The target was copper resistance protein CopC from unclassified Gammaproteobacteria.

Target sequence: MKTNISKLTGFVLVMAALLAAPTDRAKAAELSAPMIYVDAPVSDAPVNSPVQVTLHFEAPNGSEIDVASFQVLYRFGIFKKDITKQILRFVTLTSTGLTGSTPPDLPPGLHTLIIRIRDTQHRLGEQILSLRVDR

Starting minibinder sequence: SGFDNFAEWNDQDEDQDKDVYADENAPIPVLRRSRRQLRREVRRYRRMARRHGLSPRERRWYRYAKKKARRAERILRRAERRAAAAA

In silico complex, binder last:
Amino acid sequence: MKTNISKLTGFVLVMAALLAAPTDRAKAAELSAPMIYVDAPVSDAPVNSPVQVTLHFEAPNGSEIDVASFQVLYRFGIFKKDITKQILRFVTLTSTGLTGSTPPDLPPGLHTLIIRIRDTQHRLGEQILSLRVDR
Amino acid sequence: SGFDNFAEWNDQDEDQDKDVYADENAPIPVLRRSRRQLRREVRRYRRMARRHGLSPRERRWYRYAKKKARRAERILRRAERRAAAAA
Repeated sequence: MKTNISKLTGFVLVMAALLAAPTDRAKAAELSAPMIYVDAPVSDAPVNSPVQVTLHFEAPNGSEIDVASFQVLYRFGIFKKDITKQILRFVTLTSTGLTGSTPPDLPPGLHTLIIRIRDTQHRLGEQILSLRVDR
Repeated sequence: SGFDNFAEWNDQDEDQDKDVYADENAPIPVLRRSRRQLRREVRRYRRMARRHGLSPRERRWYRYAKKKARRAERILRRAERRAAAAA
């Protein structure tokens, strides 16, 4: 009887550990497209150029980020310009994310970027980054 | 010349207009707001020019801002003409 109680306690701990760790499976199962997260800049406060930018990507379970699909559109009013080639000169891009900075002499004002990435199943992830530049 | 490839990612000349896409079919209120936003940008450069002058790069940005504002005006006027003709 005493030994059986110890074995039951060990069983419960294993079951509790399994119940306490389902989060990663649930998160991965819920992604329906690649995600883009803006790690920097972290506030809406005005910034000075050059602006340090850090992004990270997350692909749905069973797929990977297609780095070659990376795209950046600069939006101004009803216009959009593809500036991907210009951006790639200033940043390091990998399947996990992007680090780098803007050019050092951006015009003052609001700059709005549409950032796009696809996964290996060609699903589109999109994020909007707005930078308020003072000088 | 060809050494401005390190220019700002917002620095554009006329040779790169083919990379610029416009939502010309946006509703007229959206086109009017876009024109207003672009005209404010032009006024911002005019103030900079009066207060401090413009560097050569800032002068290129100013020319481009004026070009965008003129293009937005043309798009809006075409949309207004189409709406008037359909009525």

All structures and binding outcomes here were computed by a prediction model, not measured.

The A72R mutant was predicted to bind less tightly than the starting design. Ala72, in the binder's third helix, had rested against the target's Phe79, and with arginine the complex could not be modelled reliably. A long, charged side chain may have suited that aromatic neighbor poorly.

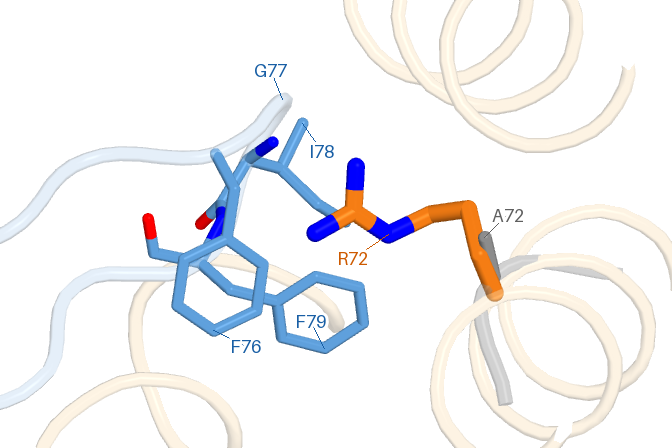
A72R laid onto the earlier pose near target Phe76 to Phe79, with the old side chain gray, the new one orange and target residues blue. Throughout, dashed lines are the polar contacts of just the one model drawn; the discussion ignores those that don't recur across predictions.

For Q37N/R57T, predicted affinity held steady, and neither substitution was kept. The binder's Gln37 had only grazed target Gly77, and Asn37 had no lasting contact. Thr57 gave up the salt bridge from Arg57 to target Asp105. That bridge seemed dispensable, although new contacts may have compensated: binder Phe6 met Asp105, and binder Asp19 formed a backbone hydrogen bond with target Asp82.

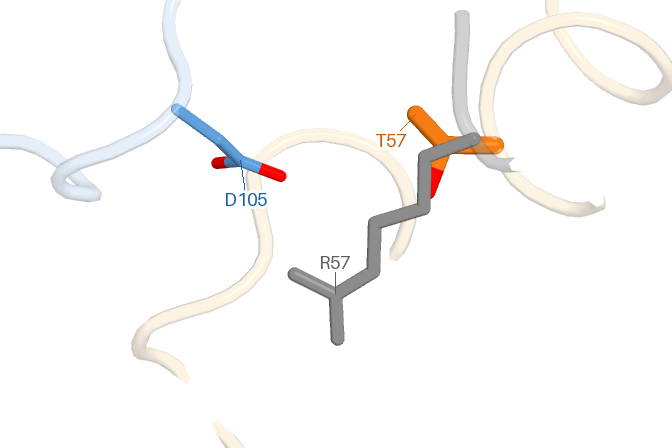
R57T beside target Asp105.

With D23N/R71A/A72V, modelled association deteriorated. The binder's Asp23 had formed a backbone hydrogen bond with target Ile78, while Arg71 and Ala72 lay against target Phe79. Shortening Arg71 may have uncovered that ring, but the mutant's placement was uncertain and no single substitution could be blamed.

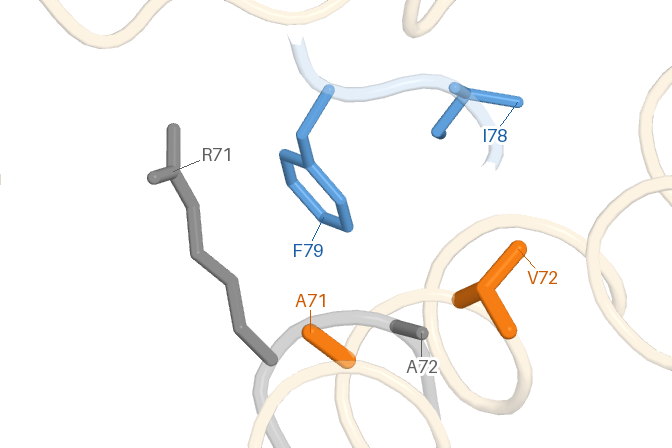
A72V and R71A near target Ile78 and Phe79.

The E8R/L31D mutant was predicted to bind far less tightly than the best design so far and had no dependable pose. The binder's Glu8 had made no stable contact, whereas Leu31 in helix 2 had leaned on target Ile78. Putting a carboxylate against that hydrophobic side chain was a plausible cause, though the charge reversal at position 8 could have contributed.

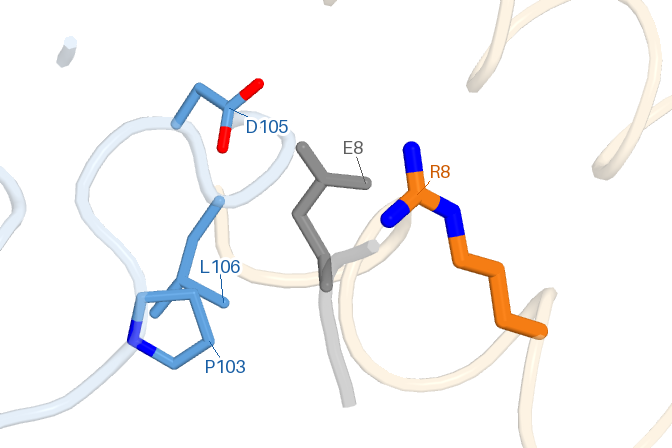
E8R laid onto the earlier pose near target Pro103, Asp105 and Leu106.

For D19V/L38M/M48F, computed affinity fell sharply. The binder's loop residue Asp19 had touched target Lys81, and Leu38 and Met48 in helix 2 had touched target Phe79 and Pro108, respectively. The mutant removed a negative charge near the lysine and reshaped two nonpolar contacts. Without a trustworthy model, these effects could not be separated.

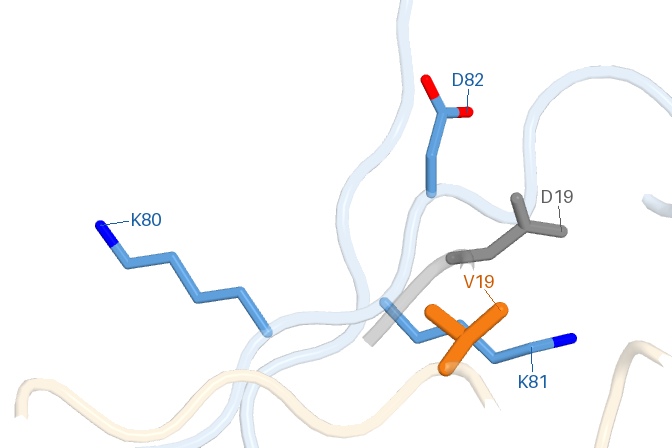
D19V laid onto the earlier pose near target Lys80, Lys81 and Asp82.

With Y45Q, predicted binding weakened and the pose became uncertain. The binder's Tyr45 had only brushed target Pro107, so the contacts did not explain the loss. The ring may instead have helped support the binder's own helices.

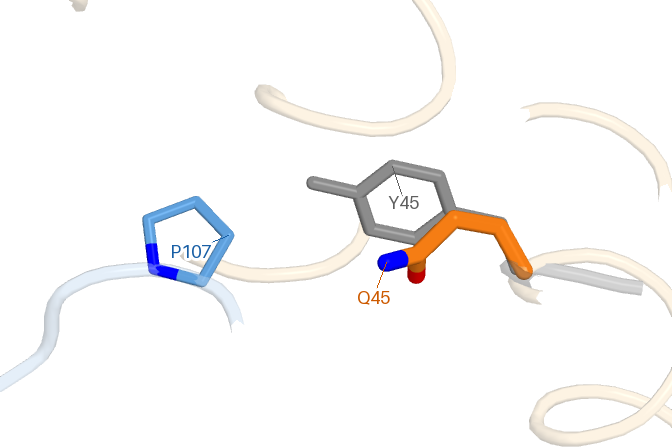
Y45Q laid onto the earlier pose near target Pro107.

The Q16Y/A22L/I75V mutant was also expected to bind less tightly than the best design so far. The binder's Gln16 had hydrogen-bonded to target Lys81, Ala22 in the binder's strand had met target Phe79, and Ile75 in helix 3 had covered target Ile78 and Phe79. Crowding at position 22 or thinner packing at 75 might have hurt, but no reliable complex emerged to show it.

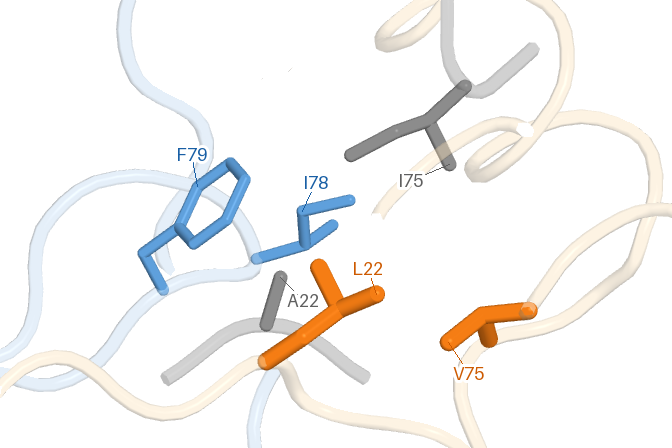
A22L and I75V near target Ile78 and Phe79.

For K68F, predicted affinity improved, making this the best design so far. Lys68 in the binder's third helix had reached only target Phe76, while Phe68 contacted both Phe76 and Phe79. A nonpolar side chain probably suited these rings better than a charged one. The binder also shifted: its Trp9 left target Ile87 and Pro103 for Lys81, its Phe6 met target Ile83, and its Asp19 gained a backbone hydrogen bond with target Asp82.

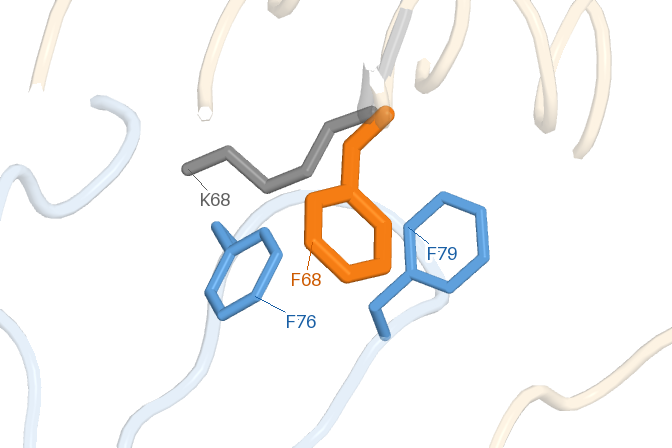
K68F near target Phe76 and Phe79, with the old binder laid onto the new pose.

With S34M, modelled association improved, and the substitution was carried forward. Ser34 in the binder's second helix had touched target Gly77 and Ile78 and hydrogen-bonded to the Ile78 backbone. Methionine lost that bond but spanned Phe76, Gly77, Ile78 and Phe79, suggesting that broad hydrophobic coverage was worth more here. The pose moved again, bringing binder Phe3 to target Phe76 and binder Asn5 to target Pro107 and His111. Binder Phe6, Trp9 and Leu38 parted from target Ile83, Lys81 and Phe79, respectively.

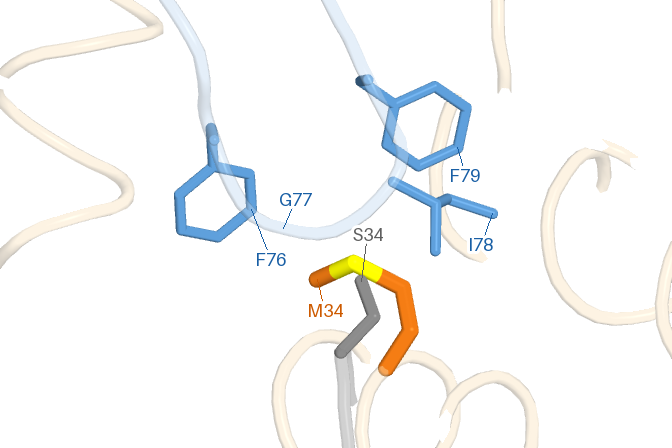
S34M beside target Phe76, Gly77, Ile78 and Phe79.

The E8Y/D19N/F68L mutant was predicted to bind more tightly than the best design so far and replaced it. In the binder's first helix, Glu8 had lacked a steady partner, but Tyr8 hydrogen-bonded to target Asp105 and lay along Asp105, Leu106 and Pro107. Binder Asn19 kept the backbone bond to target Asp82 and added packing against it. Binder Leu68 touched target Phe76 and Phe79, where Phe68 had by then touched only Phe79. Neutral side chains may have been easier to accommodate near the two target aspartates, but no substitution was tested alone.

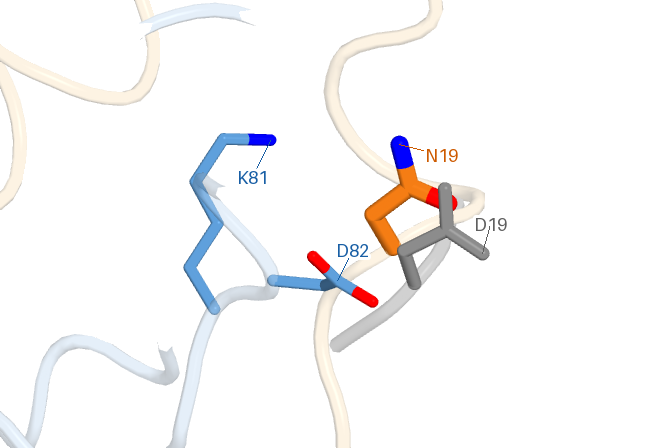
D19N beside target Lys81 and Asp82.

For N5D/Q12L/D13Y, computed affinity declined. The binder's Asn5 had hydrogen-bonded to the backbone of target Leu110. Asp5 lost that bond and the Pro107 contact, touching target Tyr74 and His111 instead. Binder Leu12 settled against target Gln86, which Gln12 had merely skimmed. Binder Tyr13 kept a Gln86 contact but lost the salt bridge from Asp13 to target Lys81. The lost polar interactions probably outweighed the added packing.

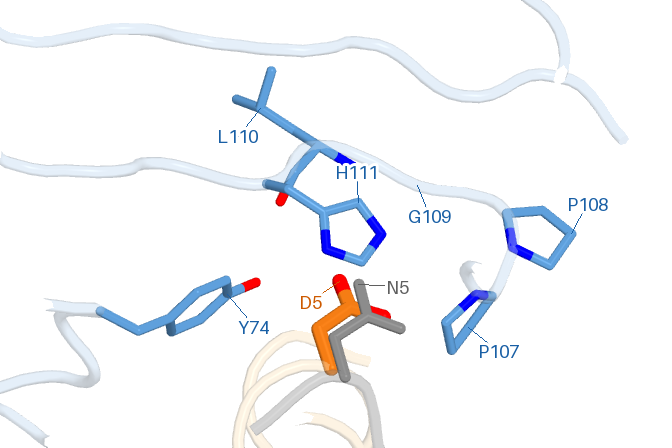
N5D near target Tyr74 and Pro107 to His111.

With A26L, predicted association held, and the substitution was not retained. Leucine in this binder loop made fuller contact with target Ile78 than alanine had. Other binder residues already covered Ile78, which may have left little to gain.

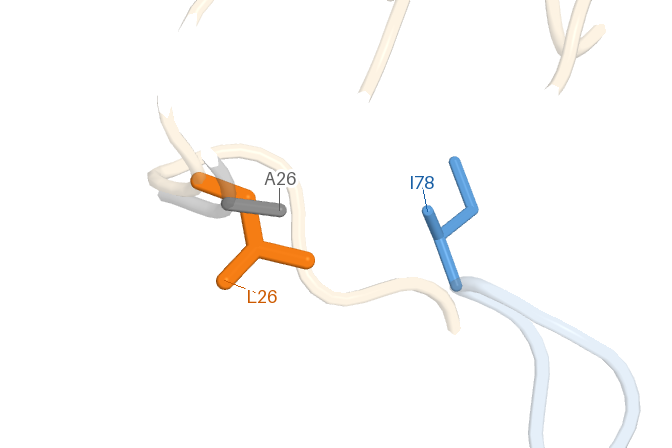
A26L beside target Ile78.

The A22S/L68F mutant was predicted to bind more tightly and became the best design so far. Binder Ser22 lay against target Phe79 as alanine had, and the restored Phe68 kept Phe79 but lost Leu68's contact with target Phe76. Elsewhere, binder Trp9 gained a hydrogen bond to target His111, and binder Phe6 left target Phe79, Lys80 and Lys81. The local contacts did not explain the gain, and neither substitution could be credited alone.

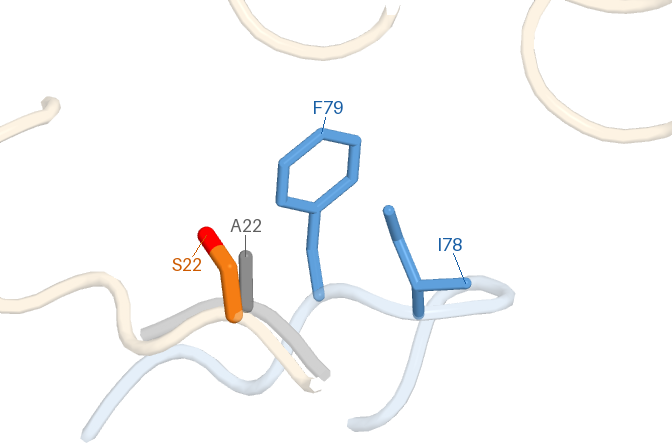
A22S near target Ile78 and Phe79.

For A72I, modelled affinity held steady, so alanine stayed. The binder's Ile72 contacted target Ile78 in place of Phe79, apparently trading one nonpolar contact for another. This suggested that charge or length, more than added bulk alone, had been the problem with arginine.

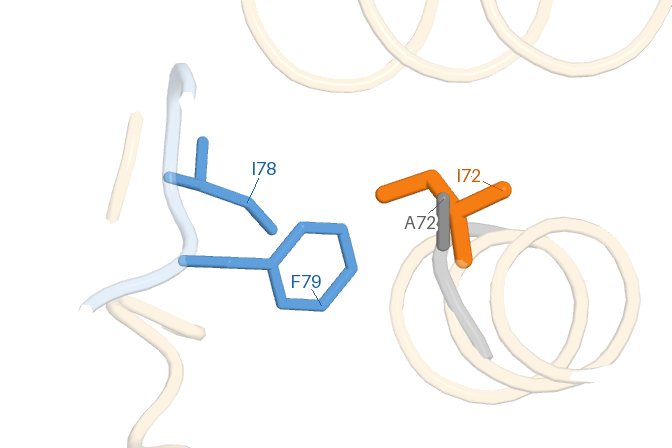
A72I near target Ile78 and Phe79.

With W9N, predicted association deteriorated severely, leaving no credible pose. Trp9 in the binder's first helix had nestled among target Tyr74, Ile83, Ile87, Pro103 and Leu106 while hydrogen-bonding to His111. A small, polar asparagine presumably could not fill this largely hydrophobic site.

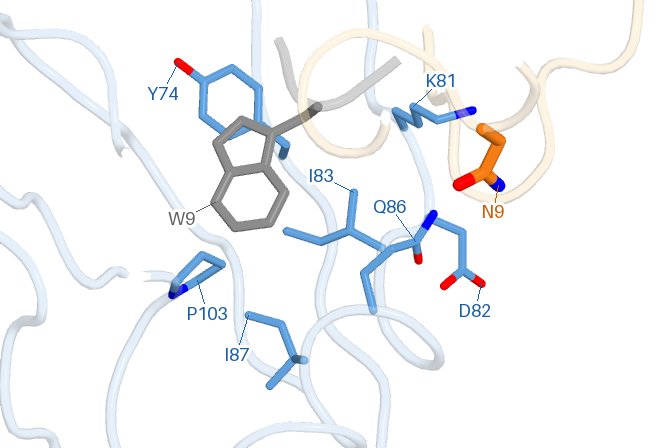
W9N laid onto the earlier pose near target Tyr74, Ile83, Ile87 and Pro103.

The Q16E mutant was predicted to bind about as tightly as the best design so far and was not adopted. Both residues hydrogen-bonded to target Lys81 through the binder's backbone, which probably explained why the added charge mattered little.

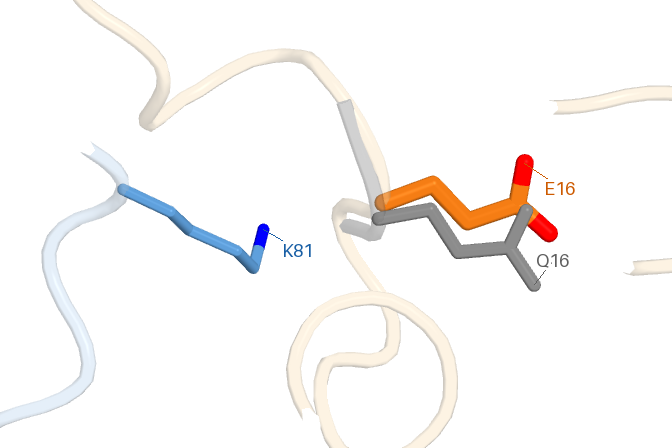
Q16E beside target Lys81.

The best design overall carried E8Y/D19N/A22S/S34M/K68F. It had a confidently modelled interface and was predicted to bind far better than the start.

Final sequence: SGFDNFAYWNDQDEDQDKNVYSDENAPIPVLRRMRRQLRREVRRYRRMARRHGLSPRERRWYRYAKKFARRAERILRRAERRAAAAA

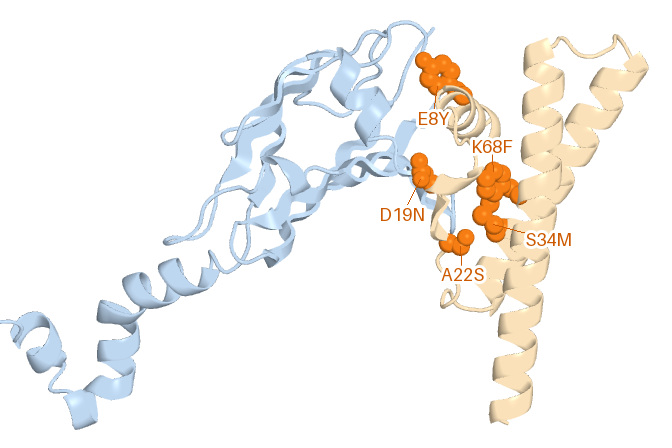
The final complex, with the target pale blue, the binder pale orange and side chains that differ from the start as orange spheres.

The predictions favored a binder that covered two hydrophobic areas of the target. The site around Tyr74, Ile83, Ile87, Pro103 and Leu106 called for a large aromatic, supplied by binder Trp9, with binder Tyr8 alongside reaching target Asp105. The target's Phe76 to Phe79 stretch called for nonpolar side chains, best shown by methionine at binder position 34 and phenylalanine at 68, where leucine also appeared in an improved design. Binder Leu31, Arg71 and Ile75 added to that cover, and position 72 accepted alanine or isoleucine.

The favored models also paired the backbone of binder Asn19, Tyr21 and Asp23 with target Asp82, Lys80 and Ile78. They kept a hydrogen bond from binder Asn5 to target Leu110 and a salt bridge from binder Asp13 to target Lys81. The predictions argued against a small polar residue at binder position 9, arginine at 72 and glutamine at 45. Less certainly, since these came in combinations, they also disfavored a charge at 31 and the loss of the polar interactions at 5 and 13.